Engineer: The target is a bacterial addiction module antitoxin, possibly a single domain of it: MRELIWTHRALKRLDDIADFIARDNPVRAQTFVTELRNKLEVLRTQPLGRSGRVFGTKELVLHPNYLAVYRIKGDQVQVLTILHTAQNK

The starting design is a 64-residue minibinder: QILEEYEISPETKRELIEAAKIARKMSKEDQEKYIKRFIKRFKESGYPYPSPENLEIDFIIYLI

Predicted complex (target, then binder):
């Protein structure tokens, strides 16, 4: 089982998503972010998703509006960022 | 676990961002070669980074 490693960029993206939702629904913001984190935990055992736009990366759709960009390096799964699917950012 | 946070100079950050702009126009195969060459040059120049891996991660993030 690989280690799941978060970059500060990816954590910032999660915070931004939570902040956006929390403007109208603070409880939903926390449950939503938890759901995204839980989906990424699967990557510790299964390299899900498609080949990413950048070499050596993979992209996993977490939700219709969000995808994670990650890479596998040795015993680590490194979550690099989370993008909004409509903006690809 | 969280990747350790570190500070880099504005000069180093600017150089990385400009290199990523150049690499973004390349194919994936050419990007990989370019990044490896960039990292080698950074190591040889003595620019401060915690490790070549940290530099590569930051390059990839700016490239995304």

Where do they meet?

Analyst: The binder's opening loop lies along target Ile5, Trp6 and His8. Its second helix faces the target loop carrying Val54 and Phe55, while its third helix and tail reach strands bearing Val69, Arg71, Lys73 and Leu80. All structures and outcomes here are computed predictions, not assay measurements.

Engineer: The first trial is I2V+I35V. What do those isoleucines touch?

Analyst: Binder Ile2 rests against target His8 and Leu11, and Ile35 against Phe55. The modelled interaction gets stronger, making this the current lead. Both valines keep those contacts, so smaller branched side chains seem sufficient, though the contacts don't explain the gain.

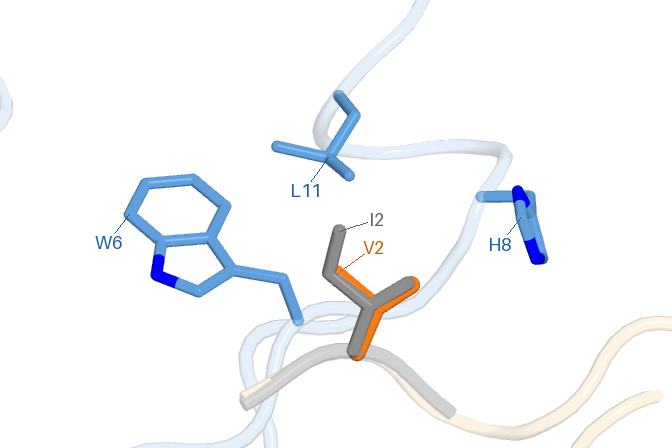
I2V beside target Trp6, His8 and Leu11, with the old side chain gray, the new one orange and target residues blue. In every panel, a dashed line is a polar contact in that particular model; the text goes by what most predictions agree on, which may be fewer bonds.

Engineer: What about K28T+L63W?

Analyst: Binder Lys28 hydrogen-bonds to the target's Gly52 backbone and lies against Arg53 and Phe55; Leu63 touches Val54. The predicted interaction gets much weaker. Trp63 reaches Val54 and Phe55, but Thr28, probably too short, makes no lasting contact, and binder Ile60 loses Phe55.

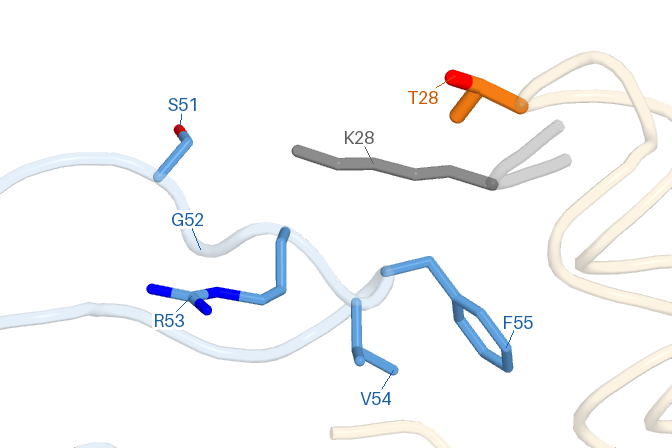
K28T with the target loop from Ser51 to Phe55.

Engineer: And E5D+E53L+L63F?

Analyst: Binder Glu5 touches target His8, Glu53 hydrogen-bonds to Gln78, and Leu63 meets Val54. This trial gives a far weaker modelled interaction, with no reliable placement of the binder. Leucine cannot supply Glu53's hydrogen bond, which may contribute, but no substitution is isolated.

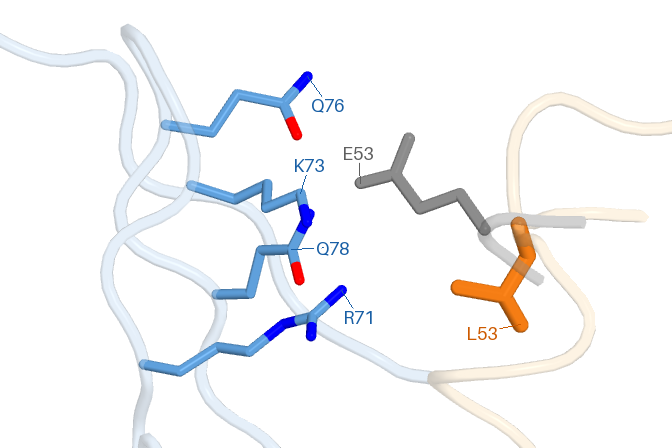
E53L, overlaid on the earlier pose, near target Arg71, Lys73, Gln76 and Gln78.

Engineer: How does F59L+I61L+L63I fare?

Analyst: In the binder's third helix, Phe59 has no consistent target partner, Ile61 touches Thr7, Arg9 and Leu80, and Leu63 touches Val54. The modelled interaction strengthens, and this becomes the current lead. Leu61 exchanges Thr7 for Thr81, Ile63 keeps Val54, and Leu59 stays clear of the target.

Elsewhere, binder Lys28 gains Val54, Glu56 gains Phe55, and Gln31 hydrogen-bonds to the Phe55 backbone. Together, the reshaped hydrophobic side chains may seat the binder more snugly against that loop.

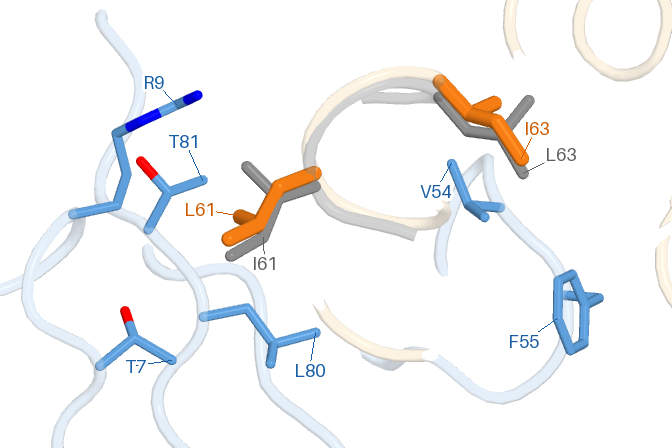
I61L and L63I among target Arg9, Val54, Phe55, Leu80 and Thr81.

Engineer: What happens with I60P+L61N+I63V?

Analyst: Binder Ile60 covers target Val54 and Phe55, Leu61 meets Arg9, Leu80 and Thr81, and Ile63 meets Val54. The predicted interaction weakens sharply, and the binder's position becomes uncertain. Proline probably disrupts the helix, while asparagine puts a polar group against Leu80.

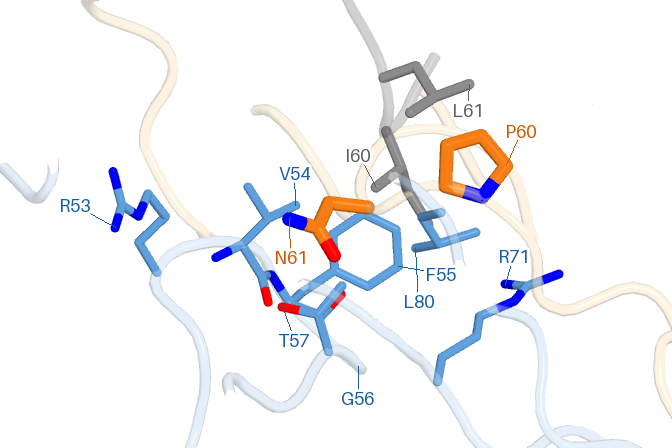
L61N and I60P, overlaid on the earlier pose, near target Val54, Phe55 and Leu80.

Engineer: Next is E5D+K28Y+I64V.

Analyst: Binder Glu5 touches target His8. Lys28 now hydrogen-bonds to Ser51 and Gly52 and runs along Arg53 to Phe55, while Ile64 sits against Val69, Thr81 and Leu83. The modelled interaction gets much weaker. Asp5 keeps His8, but Tyr28 loses Ser51 and Arg53, and Val64 loses Thr81. Binder Glu56 and Ile60 also leave Phe55, suggesting a looser fit.

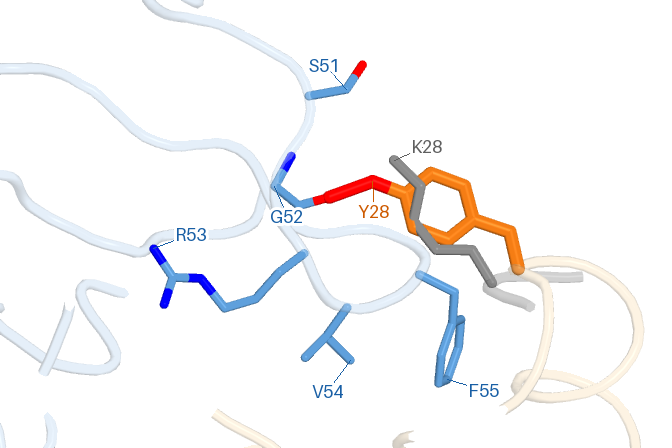
K28Y beside target Ser51 through Phe55.

Engineer: What does E5V+Q31N+I64L do?

Analyst: Binder Glu5 starts on target His8, Gln31 on Phe55 and its backbone, and Ile64 on Val69, Thr81 and Leu83. The result is a far weaker predicted interaction. Val5 retains His8, but Asn31 only grazes Phe55, apparently too short for the hydrogen bond. Leu64 keeps Val69 while trading Thr81 and Leu83 for Arg53 and Val54, so branching may matter here.

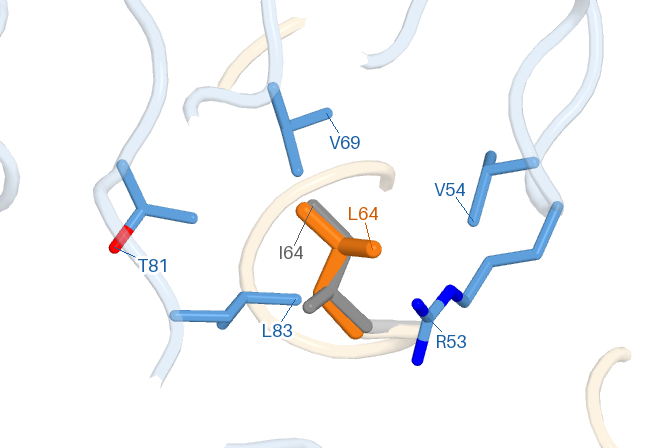
I64L among target Arg53, Val54, Val69, Thr81 and Leu83.

Engineer: And E4N+I17R?

Analyst: Binder Glu4 only brushes target His8, and Ile17, in the first helix, has no regular target contact. The modelled interaction gets weaker. The new residues are just as detached, so their contacts don't explain it. The effect may be indirect, since binder Gln1 loses its hydrogen bond to target Glu3, and Glu56 loses Phe55.

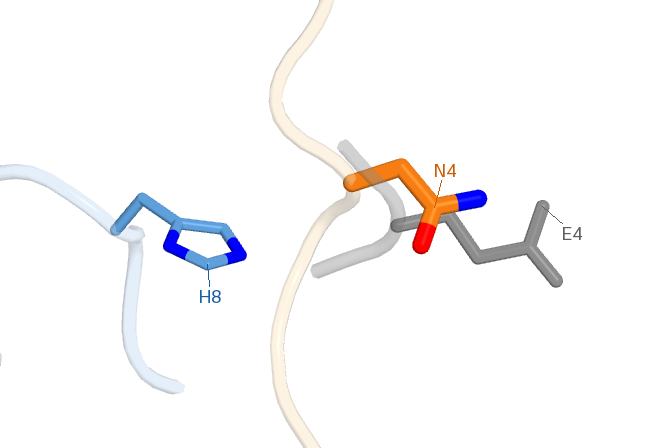
E4N next to target His8.

Engineer: How about K28Y+Q31S?

Analyst: Binder Lys28 hydrogen-bonds to target Ser51 and Gly52, and Gln31 to the Phe55 backbone. Together the substitutions weaken the predicted interaction. Tyr28 still lies along Arg53 to Phe55 but bonds to the Gly56 backbone instead, while Ser31 hardly reaches Phe55. As with asparagine, position 31 seems to lack the necessary length.

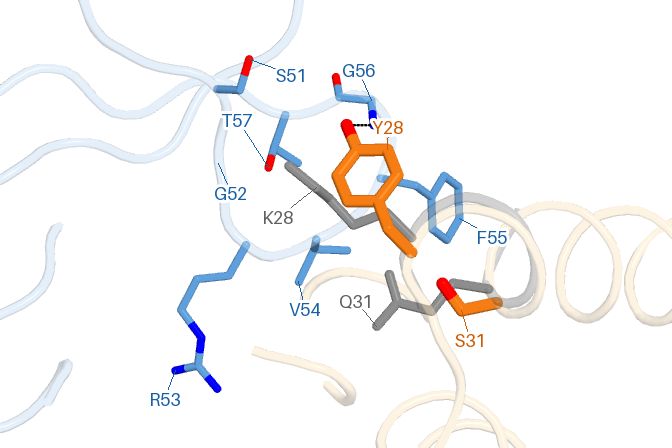
K28Y and Q31S along target Ser51 through Thr57.

Engineer: What comes of Q1S+E5T+E53Y?

Analyst: Binder Gln1 lies against target Glu3 and Ile5, hydrogen-bonding to Glu3 and the Trp6 backbone. Glu5 touches His8, and Glu53 pairs with Arg71 and Gln78. The modelled interaction is weaker. Ser1 keeps the hydrogen bonds but loses the packing, Thr5 keeps His8, and Tyr53 finds no stable partner. Removing the charge opposite Arg71 is a plausible cost.

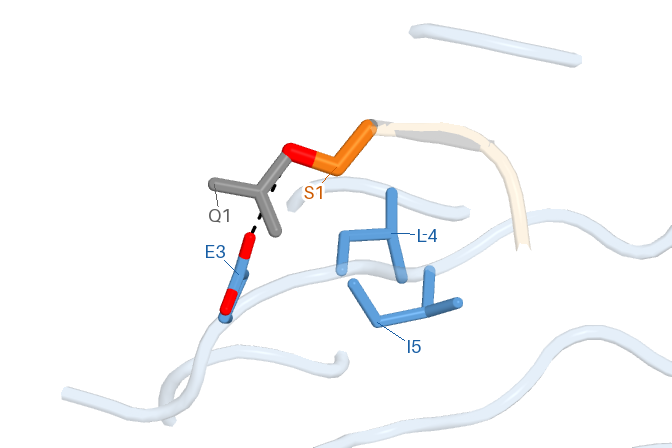
Q1S beside target Glu3, Leu4 and Ile5.

Engineer: And V2F+K28A?

Analyst: Binder Val2 touches target His8 and Leu11, while Lys28 spans Ser51 to Phe55. Here the predicted interaction gets weaker. Phe2 swaps His8 for Trp6, and Ala28 retains only Phe55. Alanine's side chain cannot hydrogen-bond, which probably loosens the hold on the loop.

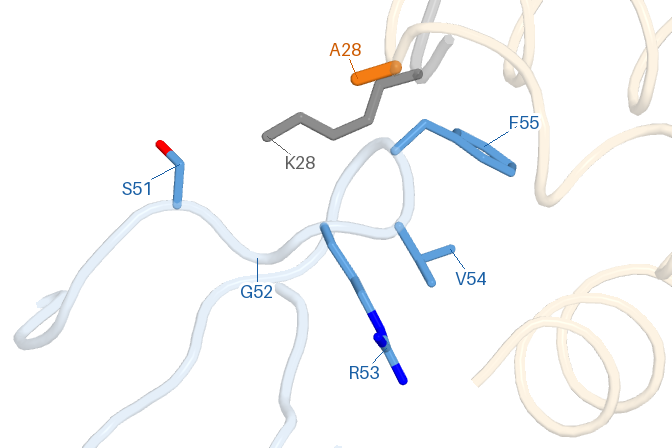
K28A facing target Ser51 through Phe55.

Engineer: What about E56R+L61P+I63E?

Analyst: Binder Glu56 forms salt bridges with target Arg71 and Lys73 and touches Phe55. Leu61 meets Arg9, Leu80 and Thr81, and Ile63 meets Val54. The modelled interaction becomes far weaker, leaving no dependable arrangement. Any of these could be responsible: arginine facing positive charges, proline in a helix, or glutamate against hydrophobic Val54.

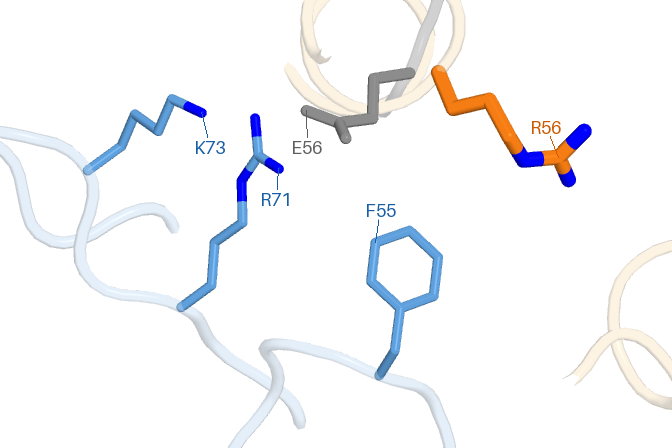
E56R, overlaid on the earlier pose, near target Phe55, Arg71 and Lys73.

Engineer: How does K28Y+Q31V+E53W turn out?

Analyst: Binder Lys28 and Gln31 hydrogen-bond to the target's Ser51 to Phe55 loop, and Glu53 engages Arg71 and Gln78. The predicted interaction gets much weaker, and the binder's location is unresolved. Replacing these flexible polar side chains together probably removes anchors on both loop and strand.

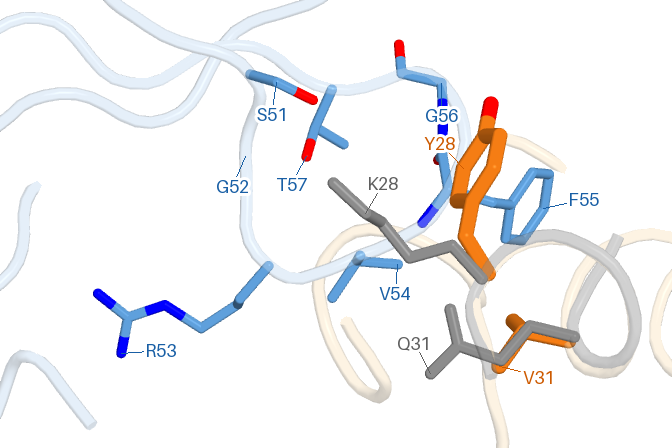
K28Y and Q31V, overlaid on the earlier pose, along target Ser51 through Thr57.

Engineer: Next is E32R+I63L.

Analyst: Binder Glu32 rests on target Phe55, and Ile63 on Val54. The pair yields a weaker modelled interaction. Arg32 keeps Phe55 and Leu63 adds it, while binder Glu56 loses it. Arginine may be unwelcome on this arginine-rich surface, or isoleucine may fit better at 63; the trial cannot separate them.

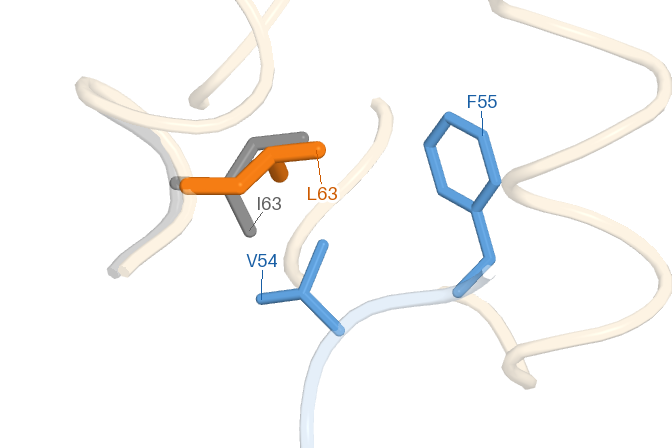
I63L beside target Val54 and Phe55.

Engineer: And I60F+I64L?

Analyst: Binder Ile60 lies on target Val54 and Phe55, and Ile64 on Val69, Thr81 and Leu83. The predicted interaction weakens greatly. Phe60 additionally reaches Arg71 and Leu80, while Leu64 exchanges Thr81 and Leu83 for Val54 and Leu80. Binder Glu56 loses Phe55, so the larger ring may displace its neighbours.

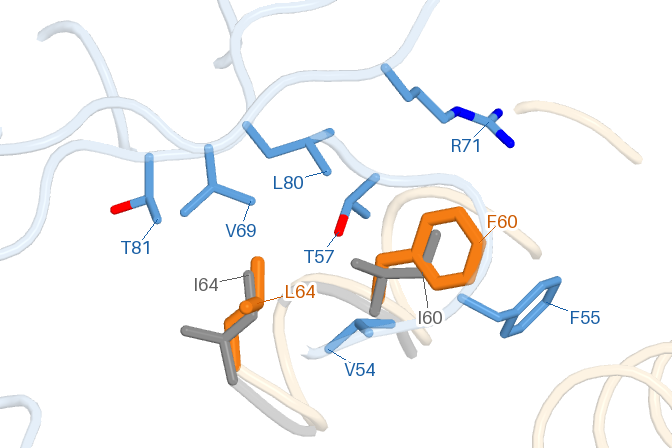
I60F and I64L among target Val54, Phe55, Val69, Arg71, Leu80 and Thr81.

Engineer: What does L3M+K28H do?

Analyst: Binder Leu3 touches target Ile5, with its backbone hydrogen-bonded to Trp6 and His8; Lys28 bonds to Ser51 and Gly52. The modelled interaction is essentially unchanged, so the current lead stays. Met3 preserves those contacts and adds Gln78. His28 bonds to the Gly52 and Arg53 backbones and still covers Arg53 to Phe55, suggesting that it can stand in for lysine.

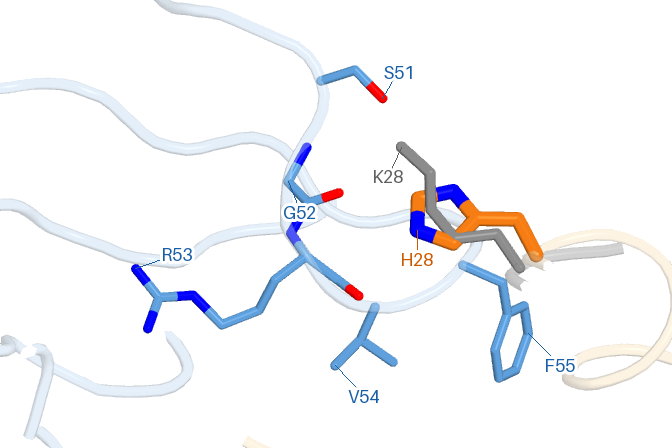
K28H against target Ser51 through Phe55.

Engineer: And V2P+I57S+I64M?

Analyst: Binder Val2 touches target His8 and Leu11, Ile57 touches Leu80, and Ile64 meets Val69, Thr81 and Leu83. The predicted interaction gets far weaker. Ser57 trades Leu80 for hydrogen bonds to Arg71 and Gln78, and Met64 gains Val54 and Leu80 but loses Leu83. Pro2 loses Leu11, and its rigidity may explain why binder Gln1 and Leu3 lose backbone hydrogen bonds to Trp6 and His8.

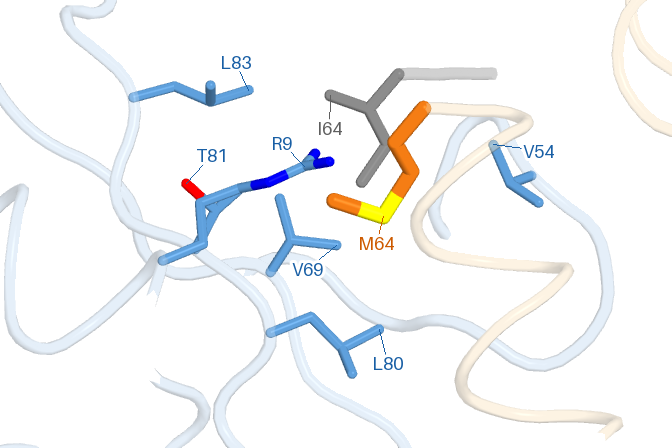
I64M among target Val54, Val69, Leu80, Thr81 and Leu83.

Engineer: Which design comes out best overall?

Analyst: The one carrying I2V+I35V+F59L+I61L+L63I, with a confidently modelled interface and a far stronger predicted interaction than the start: QVLEEYEISPETKRELIEAAKIARKMSKEDQEKYVKRFIKRFKESGYPYPSPENLEIDLILYII

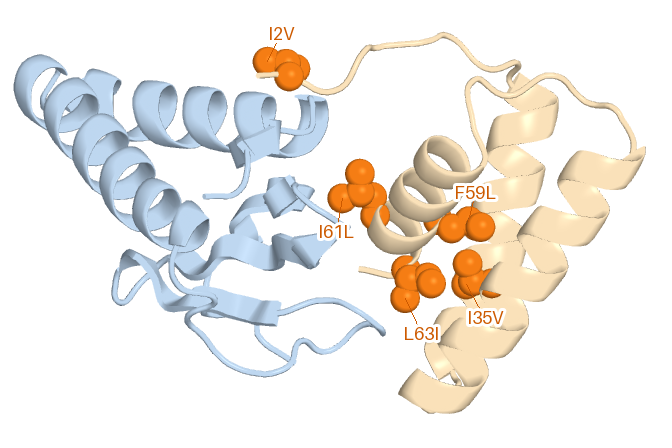
The final complex, with the target pale blue, the binder pale orange and side chains that differ from the start as orange spheres.

Engineer: So what does this target want from a binder?

Analyst: The predictions favor an opening loop whose backbone pairs with target Trp6 and His8, with valine at binder position 2 and leucine or methionine at 3. For the target's Ser51 to Phe55 loop, they favor hydrogen-bonding side chains with suitable reach, lysine or histidine at binder 28 and glutamine at 31, supported by Val35.

Binder Glu53 and Glu56 supply negative charge opposite target Arg71 and Lys73. Binder Ile57, Ile60, Leu61, Ile63 and Ile64 provide branched hydrophobic side chains for the patch around target Val54, Phe55, Val69, Leu80 and Leu83.

The predictions disfavor prolines at the interface, short side chains at 28 or 31, loss of those glutamates, aromatics at 28, 60 or 63 other than histidine at 28, and the replacements tried for Ile64. Because the substitutions come in groups, each single-position preference remains an inference.